Changing a nanobody's contacts with a bacterial DUF6036 protein, one mutant at a time

The target is a bacterial DUF6036 domain-containing protein, and the binder is a nanobody (VHH).

Target sequence: MLSKDYRDILSDLSNSGAEYLLVGAYALASHGLVRATADIDLWVNPTAANAERVAEALAAFGAPADKFSAATFTELDQVLQIGVAPLRIDILTSVSGLQFGAAWARKVIVDLDGLSVPVLCLDDLATNKRATGRPQDIVDLRWLDDSKS

Starting nanobody sequence: QVQLVESGGGSVQAGGSLRLSCVASGDTSRIFIMGWFRQAPGKEREGVAALRVSDGSTYYADSVKGRFTVSLDNAKNTVYLQMNSLKPEDTALYYCAAEDLIRLLLTGGSGFDYWGQGTQVTVSA

Every structure and every shift in binding described here is a computer prediction, not a laboratory measurement; residues are numbered sequentially along each chain as shown.

Mutant: Leu101Met; predicted classification: affinity-enhancing, by a plain margin over the starting nanobody. Residue 101 lies in CDR3, the longest of the binder's three variable loops. The starting design has no binding pose that can be trusted, so the old leucine cannot be assigned any contacts. In the mutant, the binder's Met101 lies against Leu122, Asp123 and Ala126 on a helix of the target. A likely reason is that methionine's long, flexible, largely nonpolar side chain suits the greasy part of this patch. The mutant becomes the parent.

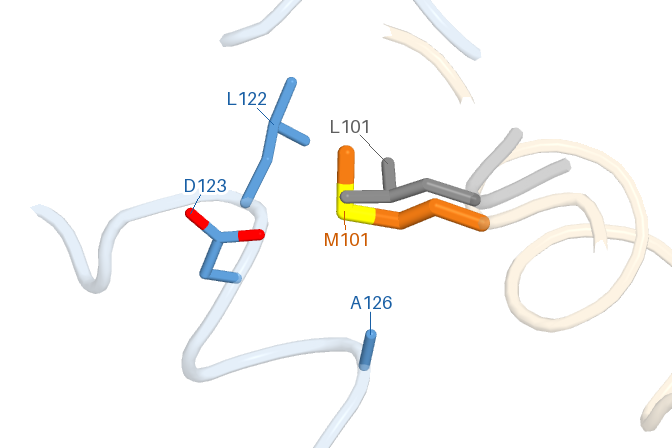
Leu101Met beside target residues Leu122, Asp123 and Ala126, with the old side chain in gray, the new one in orange and the target's residues in blue. In every panel, a dashed line is a polar contact in that particular model; a bond that most other predictions lack is treated as absent in the text.

Phe32Tyr likely disfavors complex formation, with a plain predicted loss against the parent. Residue 32 is in CDR1, and the parent's phenylalanine rests on the target's Ala126, Thr127 and Arg130. With tyrosine, the model no longer settles on a dependable pose, so no new contacts can be read. The two side chains differ only by a hydroxyl group, and the added polarity may be poorly tolerated in a contact that is partly nonpolar. The parent stays as it was.

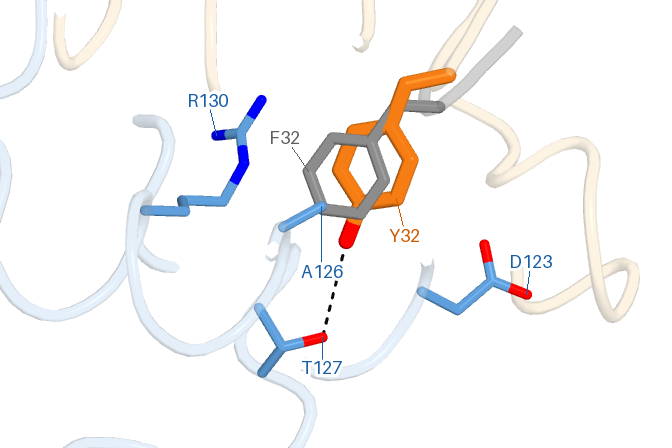
Phe32Tyr in CDR1, with target residues Asp123, Ala126, Thr127 and Arg130.

Of the two, the parent and the Tyr59Gly variant, the better predicted binder of the target is neither. Residue 59 is at the end of CDR2, where the parent's tyrosine makes no lasting contact with the target. Glycine, which has no side chain beyond a hydrogen, only grazes the target's Leu144. The predicted pose shifts, and the binder's Ala50 comes to rest on the target's Trp143. The even result probably reflects how little the tyrosine was doing in this pose. The parent is kept.

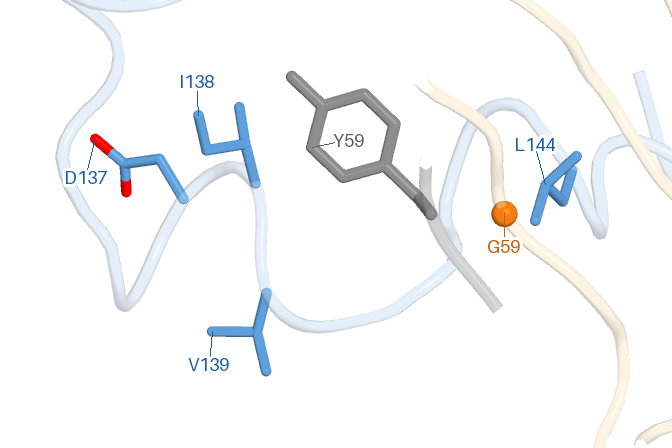
Tyr59Gly in CDR2, with target residues Asp137, Ile138, Val139 and Leu144.

Mutant: Glu99Leu; predicted classification: affinity-reducing, and strongly so. Glu99, near the start of CDR3, forms a salt bridge with the target's Arg130 in the parent. Leucine has no charge with which to replace it, and the mutant gives no reliable pose. The lost pairing of opposite charges is the likeliest cause, since a greasy side chain offers an arginine little in exchange. The parent is unchanged.

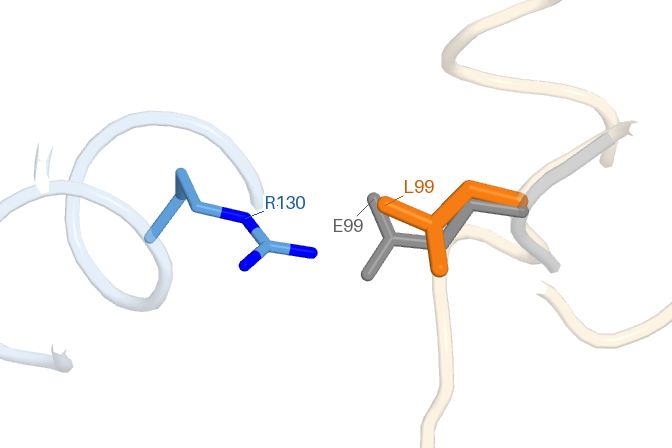
Glu99Leu laid onto the parent's pose, with target residue Arg130.

Gly108Asp likely disfavors complex formation, and the predicted loss is large. Gly108 is in CDR3 and makes only marginal contact with the target's Lys129. Once aspartate takes its place, the prediction offers no pose worth reading. The contacts do not explain the loss: a negative charge near a lysine might have been expected to help. The glycine remains in the parent.

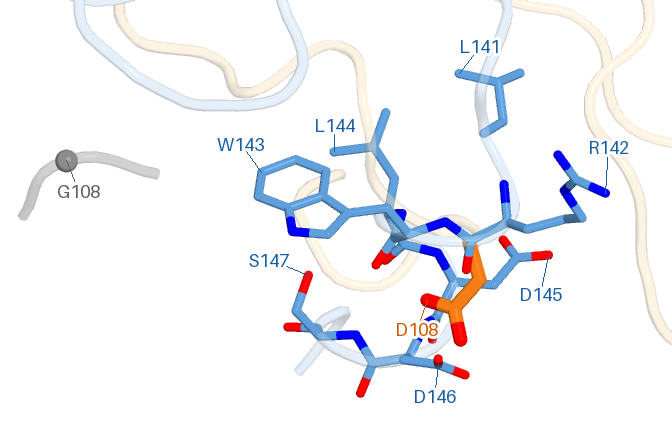
Gly108Asp laid onto the parent's pose, with the target stretch from Leu141 to Ser147.

Of the two, the parent and the Phe112Gln variant, the better predicted binder of the target is the parent, by a plain margin. Phe112 sits late in CDR3, where its ring just reaches the target's Leu141. Glutamine is polar, and with it the model finds no convincing pose. Swapping a nonpolar ring for an amide beside a leucine is a plausible source of the loss, although the original contact is slight. The parent carries on.

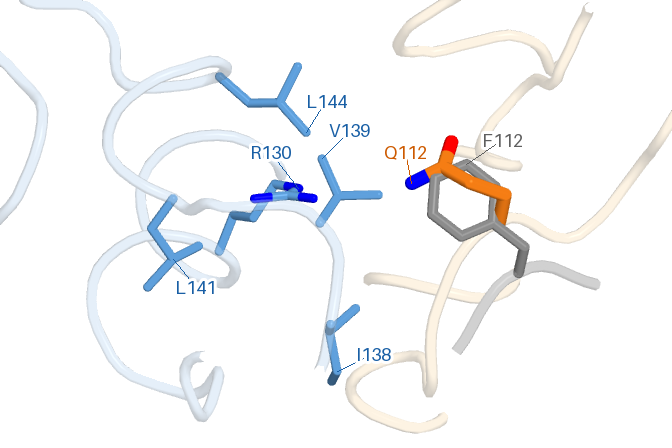
Phe112Gln in CDR3, with target residues Arg130, Ile138, Val139, Leu141 and Leu144.

Mutant: Arg52Asn + Gly111Phe; predicted classification: affinity-reducing, by a large margin. In the parent, Arg52 of CDR2 brushes the target's Thr127, while Gly111 of CDR3 has no stable contact. The double mutant yields no pose that can be relied on. Asparagine is shorter and uncharged, and phenylalanine adds a bulky ring where there was no side chain. Either change could be responsible, and the pair cannot be separated here. Neither is carried forward.

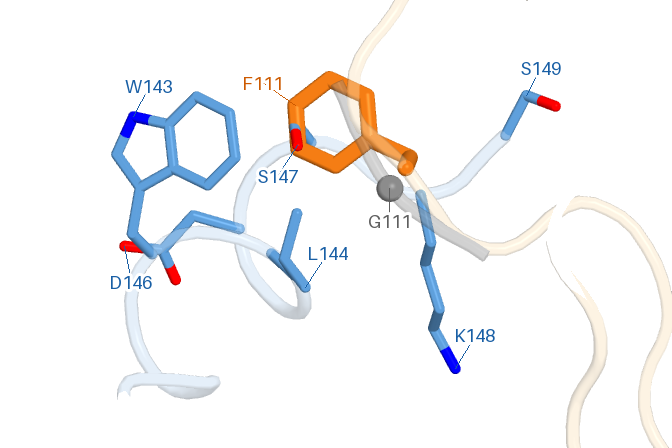
Gly111Phe, from the double mutant with Arg52Asn, laid onto the parent's pose near target residues Trp143, Leu144, Asp146, Ser147, Lys148 and Ser149.

Leu104Tyr likely disfavors complex formation, again with a large predicted loss. Leu104, in the middle of CDR3, nestles against the target's Ala126, Lys129 and Arg130. Tyrosine brings both a larger ring and a hydroxyl, and the model no longer places the binder with confidence. One or both of these features may fit badly, but this mutant cannot say which. Leucine stays at 104 in the parent.

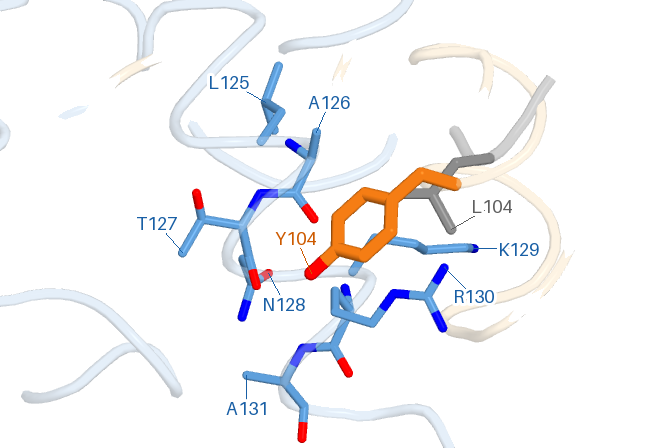
Leu104Tyr laid onto the parent's pose, with the target stretch from Leu125 to Ala131.

Of the two, the parent and the Phe32Tyr + Met101Leu variant, the better predicted binder of the target is the parent, by a plain margin. This mutant pairs the CDR1 tyrosine already seen with a return to the original leucine in CDR3. The parent's Phe32 covers Ala126, Thr127 and Arg130 of the target, and its Met101 covers Leu122, Asp123 and Ala126. In the double mutant neither set of contacts can be confirmed, because the pose is uncertain. Phe32Tyr is also predicted to be harmful by itself, so the extra hydroxyl may well contribute, but the share due to Met101Leu is unknown. The parent keeps Phe32 and Met101.

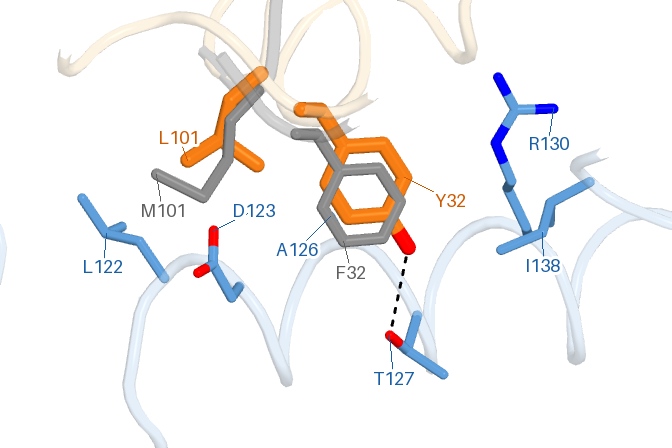
Phe32Tyr + Met101Leu, with target residues Leu122, Asp123, Ala126, Thr127, Arg130 and Ile138.

Mutant: Ile33Glu + Gly108Glu; predicted classification: affinity-enhancing, by a plain margin. Ile33, in CDR1, has no steady contact in the parent, whereas Glu33 forms a salt bridge with the target's Arg130. At position 108, the faint touch on Lys129 disappears and the new glutamate reaches nothing lasting. The pose also shifts: the binder's Phe37 now rests on the target's Leu144, and the backbone of Leu104 hydrogen-bonds to Lys129. Arg52 lies near Arg130, a pairing of like charges that is unfavorable in itself. The new salt bridge is the most visible reason for the gain, though the two changes were not tested apart. Both enter the new parent.

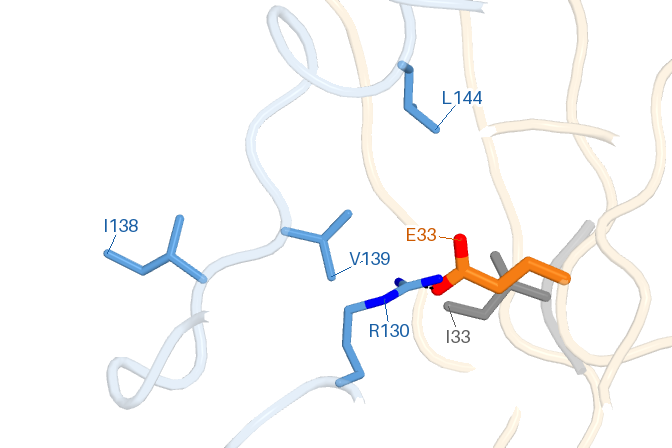
Ile33Glu, from the double mutant with Gly108Glu, with target residues Arg130, Ile138, Val139 and Leu144.

Met101Leu + Leu104Phe likely favors complex formation, with a large predicted gain over the parent. Both positions are in CDR3. Leu101 keeps the contacts with the target's Leu122 and Asp123 but gives up the one with Ala126. Phe104 retains Ala126 and Lys129, adds Arg130, and preserves the backbone hydrogen bond to Lys129. Nearby, the binder's Leu105 now meets Leu122, and Ser110 hydrogen-bonds to Arg130. The broad, nonpolar ring at 104 may account for some of the gain, since it can cover both the alanine and the carbon chains of the basic residues, but the credit belongs to the pair. The new parent carries Leu101 and Phe104.

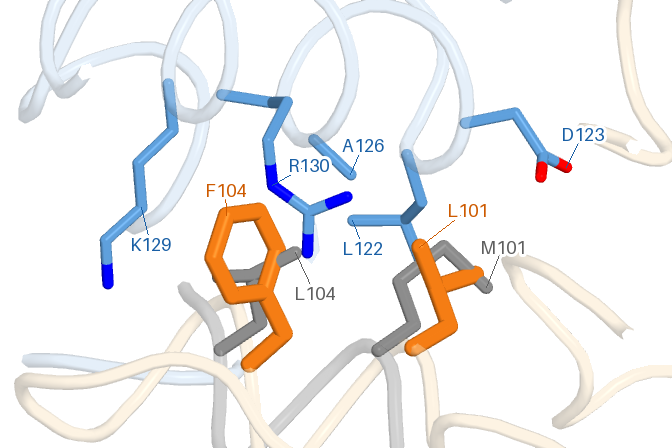
Met101Leu + Leu104Phe, with target residues Leu122, Asp123, Ala126, Lys129 and Arg130.

Of the two, the parent and the Leu106Phe variant, the better predicted binder of the target is the parent, by a plain margin. Leu106 of CDR3 sits against the target's Leu33, in a loop. Phenylalanine keeps that contact and adds Leu28 and Val34, all of them nonpolar. The contacts therefore give no reason for the loss; the larger ring may carry a cost in fit that they do not show. Leucine is retained.

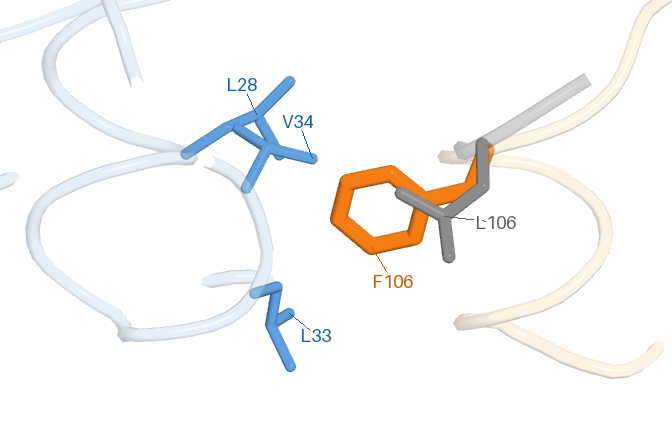
Leu106Phe in CDR3, with target residues Leu28, Leu33 and Val34.

Mutant: Val53Pro; predicted classification: affinity-enhancing, by a plain margin. Residue 53 is in CDR2, and neither valine nor proline makes a steady contact with the target. The gain cannot be traced to the interface. Proline restricts the backbone, so it may help hold the loop in a suitable shape, but that is only a possibility. Pro53 joins the parent.

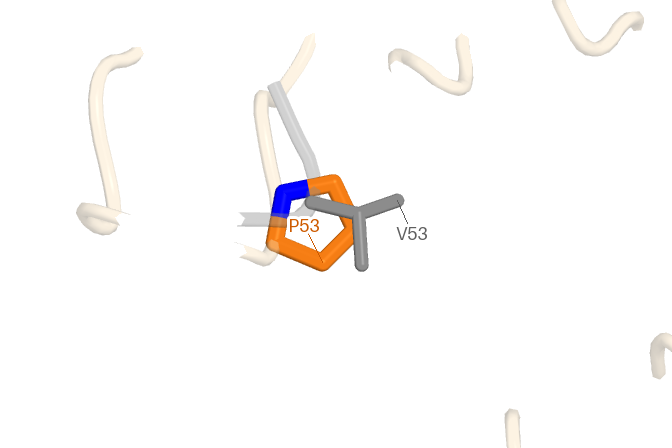
Val53Pro in CDR2, where no target residue is close enough to be drawn.

Leu101Phe likely disfavors complex formation, and the predicted loss is large. The parent's Leu101 lies on the target's Leu122 and Asp123. With phenylalanine there, no credible pose emerges. Leucine and methionine have both appeared in favored designs at this position, so nonpolar character alone is evidently not enough; the rigid bulk of an aromatic ring is the probable problem. Leu101 remains.

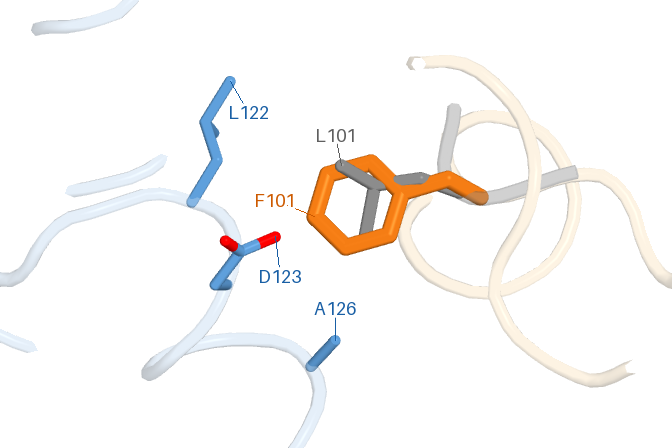
Leu101Phe in CDR3, with target residues Leu122, Asp123 and Ala126.

Of the two, the parent and the Phe104Leu + Gly111Phe variant, the better predicted binder of the target is the parent, by a large margin. Leu104 still touches the target's Ala126 and Arg130 and keeps the backbone hydrogen bond to Lys129, but it no longer packs against Lys129's side. Phe111 settles on Asp145, where Gly111 had only skimmed Asp146. Elsewhere the binder loses Arg52's contact with Thr127, Leu106's with Leu33 and Ser110's hydrogen bond to Arg130. A greasy ring gains little from an acidic neighbor, which may be part of the story, but the two changes remain entangled. The parent keeps Phe104 and Gly111.

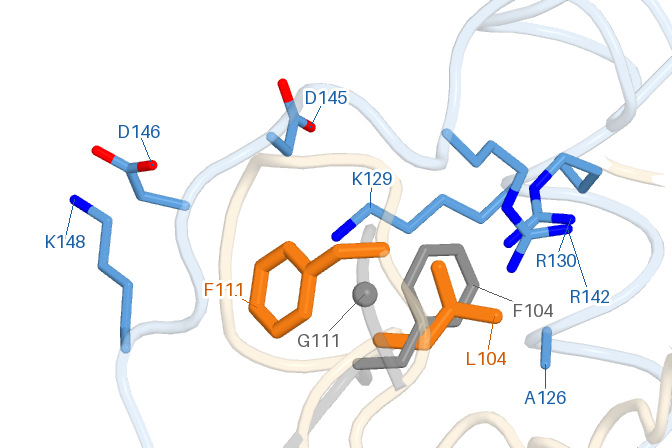
Phe104Leu + Gly111Phe, with target residues Ala126, Lys129, Arg130, Arg142, Asp145, Asp146 and Lys148.

Mutant: Ser54Glu + Leu105Ile; predicted classification: affinity-reducing, by a large margin. In the parent, Ser54 of CDR2 rests on the target's Asp123. Leu105 of CDR3 fills a nonpolar area formed by Leu28, Leu122, Leu125 and Ala126, and its backbone hydrogen-bonds to Lys129. The mutant has no pose firm enough to show what replaces these contacts. Glutamate would bring a negative charge toward an aspartate, a likely source of repulsion, yet isoleucine's different shape could matter too. Both changes are set aside.

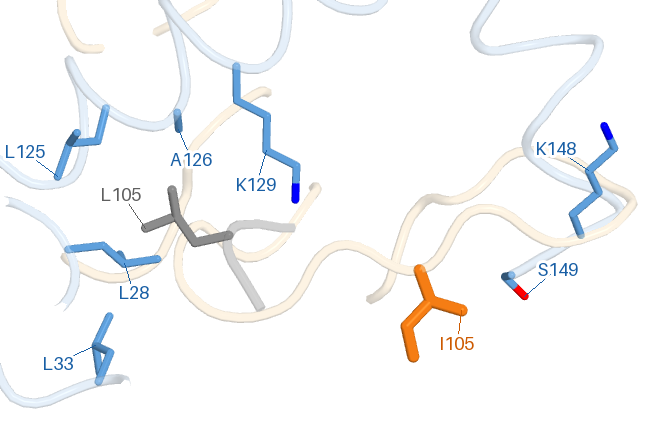
Leu105Ile, from the double mutant with Ser54Glu, laid onto the parent's pose near target residues Leu28, Leu33, Leu125, Ala126, Lys129, Lys148 and Ser149.

Glu33Leu + Arg52Tyr likely disfavors complex formation, with a large predicted loss. The parent's Glu33 forms salt bridges with the target's Arg130 and Arg142; Leu33 makes no steady contact. Tyr52 moves onto Arg130, leaving Thr127, and removes the like charge that Arg52 held nearby. The binder's Asp55 gains a salt bridge with Arg130, but Glu99 loses its own, and the contacts of Leu106 with Leu33 and Ser110 with Arg130 vanish. The net loss of charge pairing is a reasonable explanation, though it cannot be pinned on one change. Glu33 and Arg52 stay.

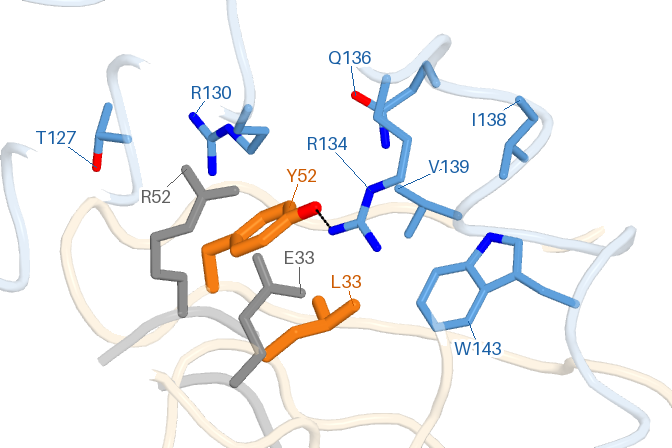
Glu33Leu + Arg52Tyr, with target residues Thr127, Arg130, Arg134, Gln136, Ile138, Val139 and Trp143.

Of the two, the parent and the Tyr59Met variant, the better predicted binder of the target is neither. Tyr59 now lies on the target's Val139, and methionine does the same. The binder's Arg45 gains a salt bridge with Asp146, while Arg52 loses Thr127. Both side chains can offer a nonpolar surface to valine, which fits the even result. The parent is left unchanged.

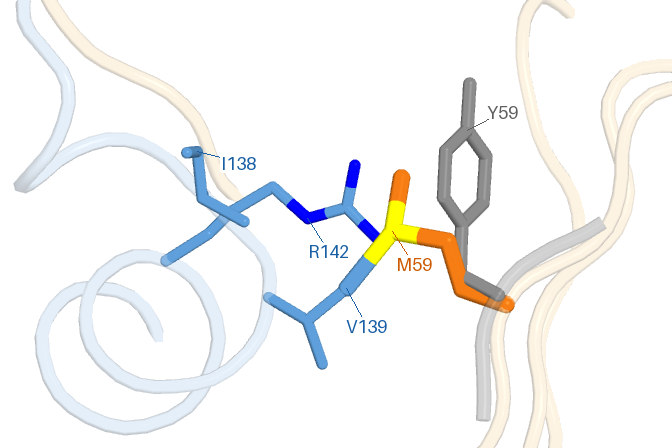
Tyr59Met in CDR2, with target residues Ile138, Val139 and Arg142.

The best design is therefore the parent carrying Ile33Glu, Val53Pro, Leu104Phe and Gly108Glu, with the original leucine back at 101. It is predicted to bind far better than the starting nanobody, and its modelled interface is well defined.

Best nanobody sequence: QVQLVESGGGSVQAGGSLRLSCVASGDTSRIFEMGWFRQAPGKEREGVAALRPSDGSTYYADSVKGRFTVSLDNAKNTVYLQMNSLKPEDTALYYCAAEDLIRFLLTEGSGFDYWGQGTQVTVSA

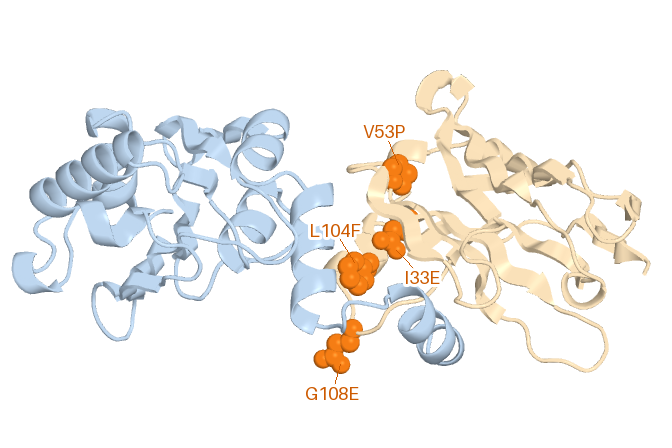
The whole complex, with the target in pale blue, the binder in pale orange and the side chains that differ from the start shown as orange spheres.

For this target, the predictions favor a binder that joins acidic side chains to a compact nonpolar surface. Arg130 is the center of the charged part. Glu99 should stay acidic, as its replacement by leucine alone is costly; Glu33 also appears valuable, though it was gained and lost only alongside other changes. Ser110 adds a hydrogen bond to Arg130 and Arg134 in the best model, but was never varied.

Around the helix from Leu122 to Arg130, CDR3 needs nonpolar side chains of the right size. Position 101 accepts leucine or methionine, but not phenylalanine. Position 104 favors phenylalanine, with the reservation that its gain came with a second change, and disfavors tyrosine. Leucine is preferred to phenylalanine at 106, and leucine at 105 is best kept, though its replacement was tested only in a pair. Phe32 and Phe112 should remain nonpolar rings: tyrosine is unfavorable at 32, and glutamine at 112.

Other positions call for caution. Residue 59 tolerates tyrosine, glycine and methionine alike, so it offers freedom rather than affinity. Proline at 53 is favored without a visible contact. At 108, aspartate is harmful while glutamate is acceptable alongside Glu33, so charge alone is a poor guide there. Phenylalanine at 111, glutamate at 54 and the loss of Arg52 appear only in unfavorable pairs, which makes them suspects rather than proven faults. Above all, the predictions advise against giving up the acids that face Arg130, adding a hydroxyl at 32, or putting an aromatic ring at 101.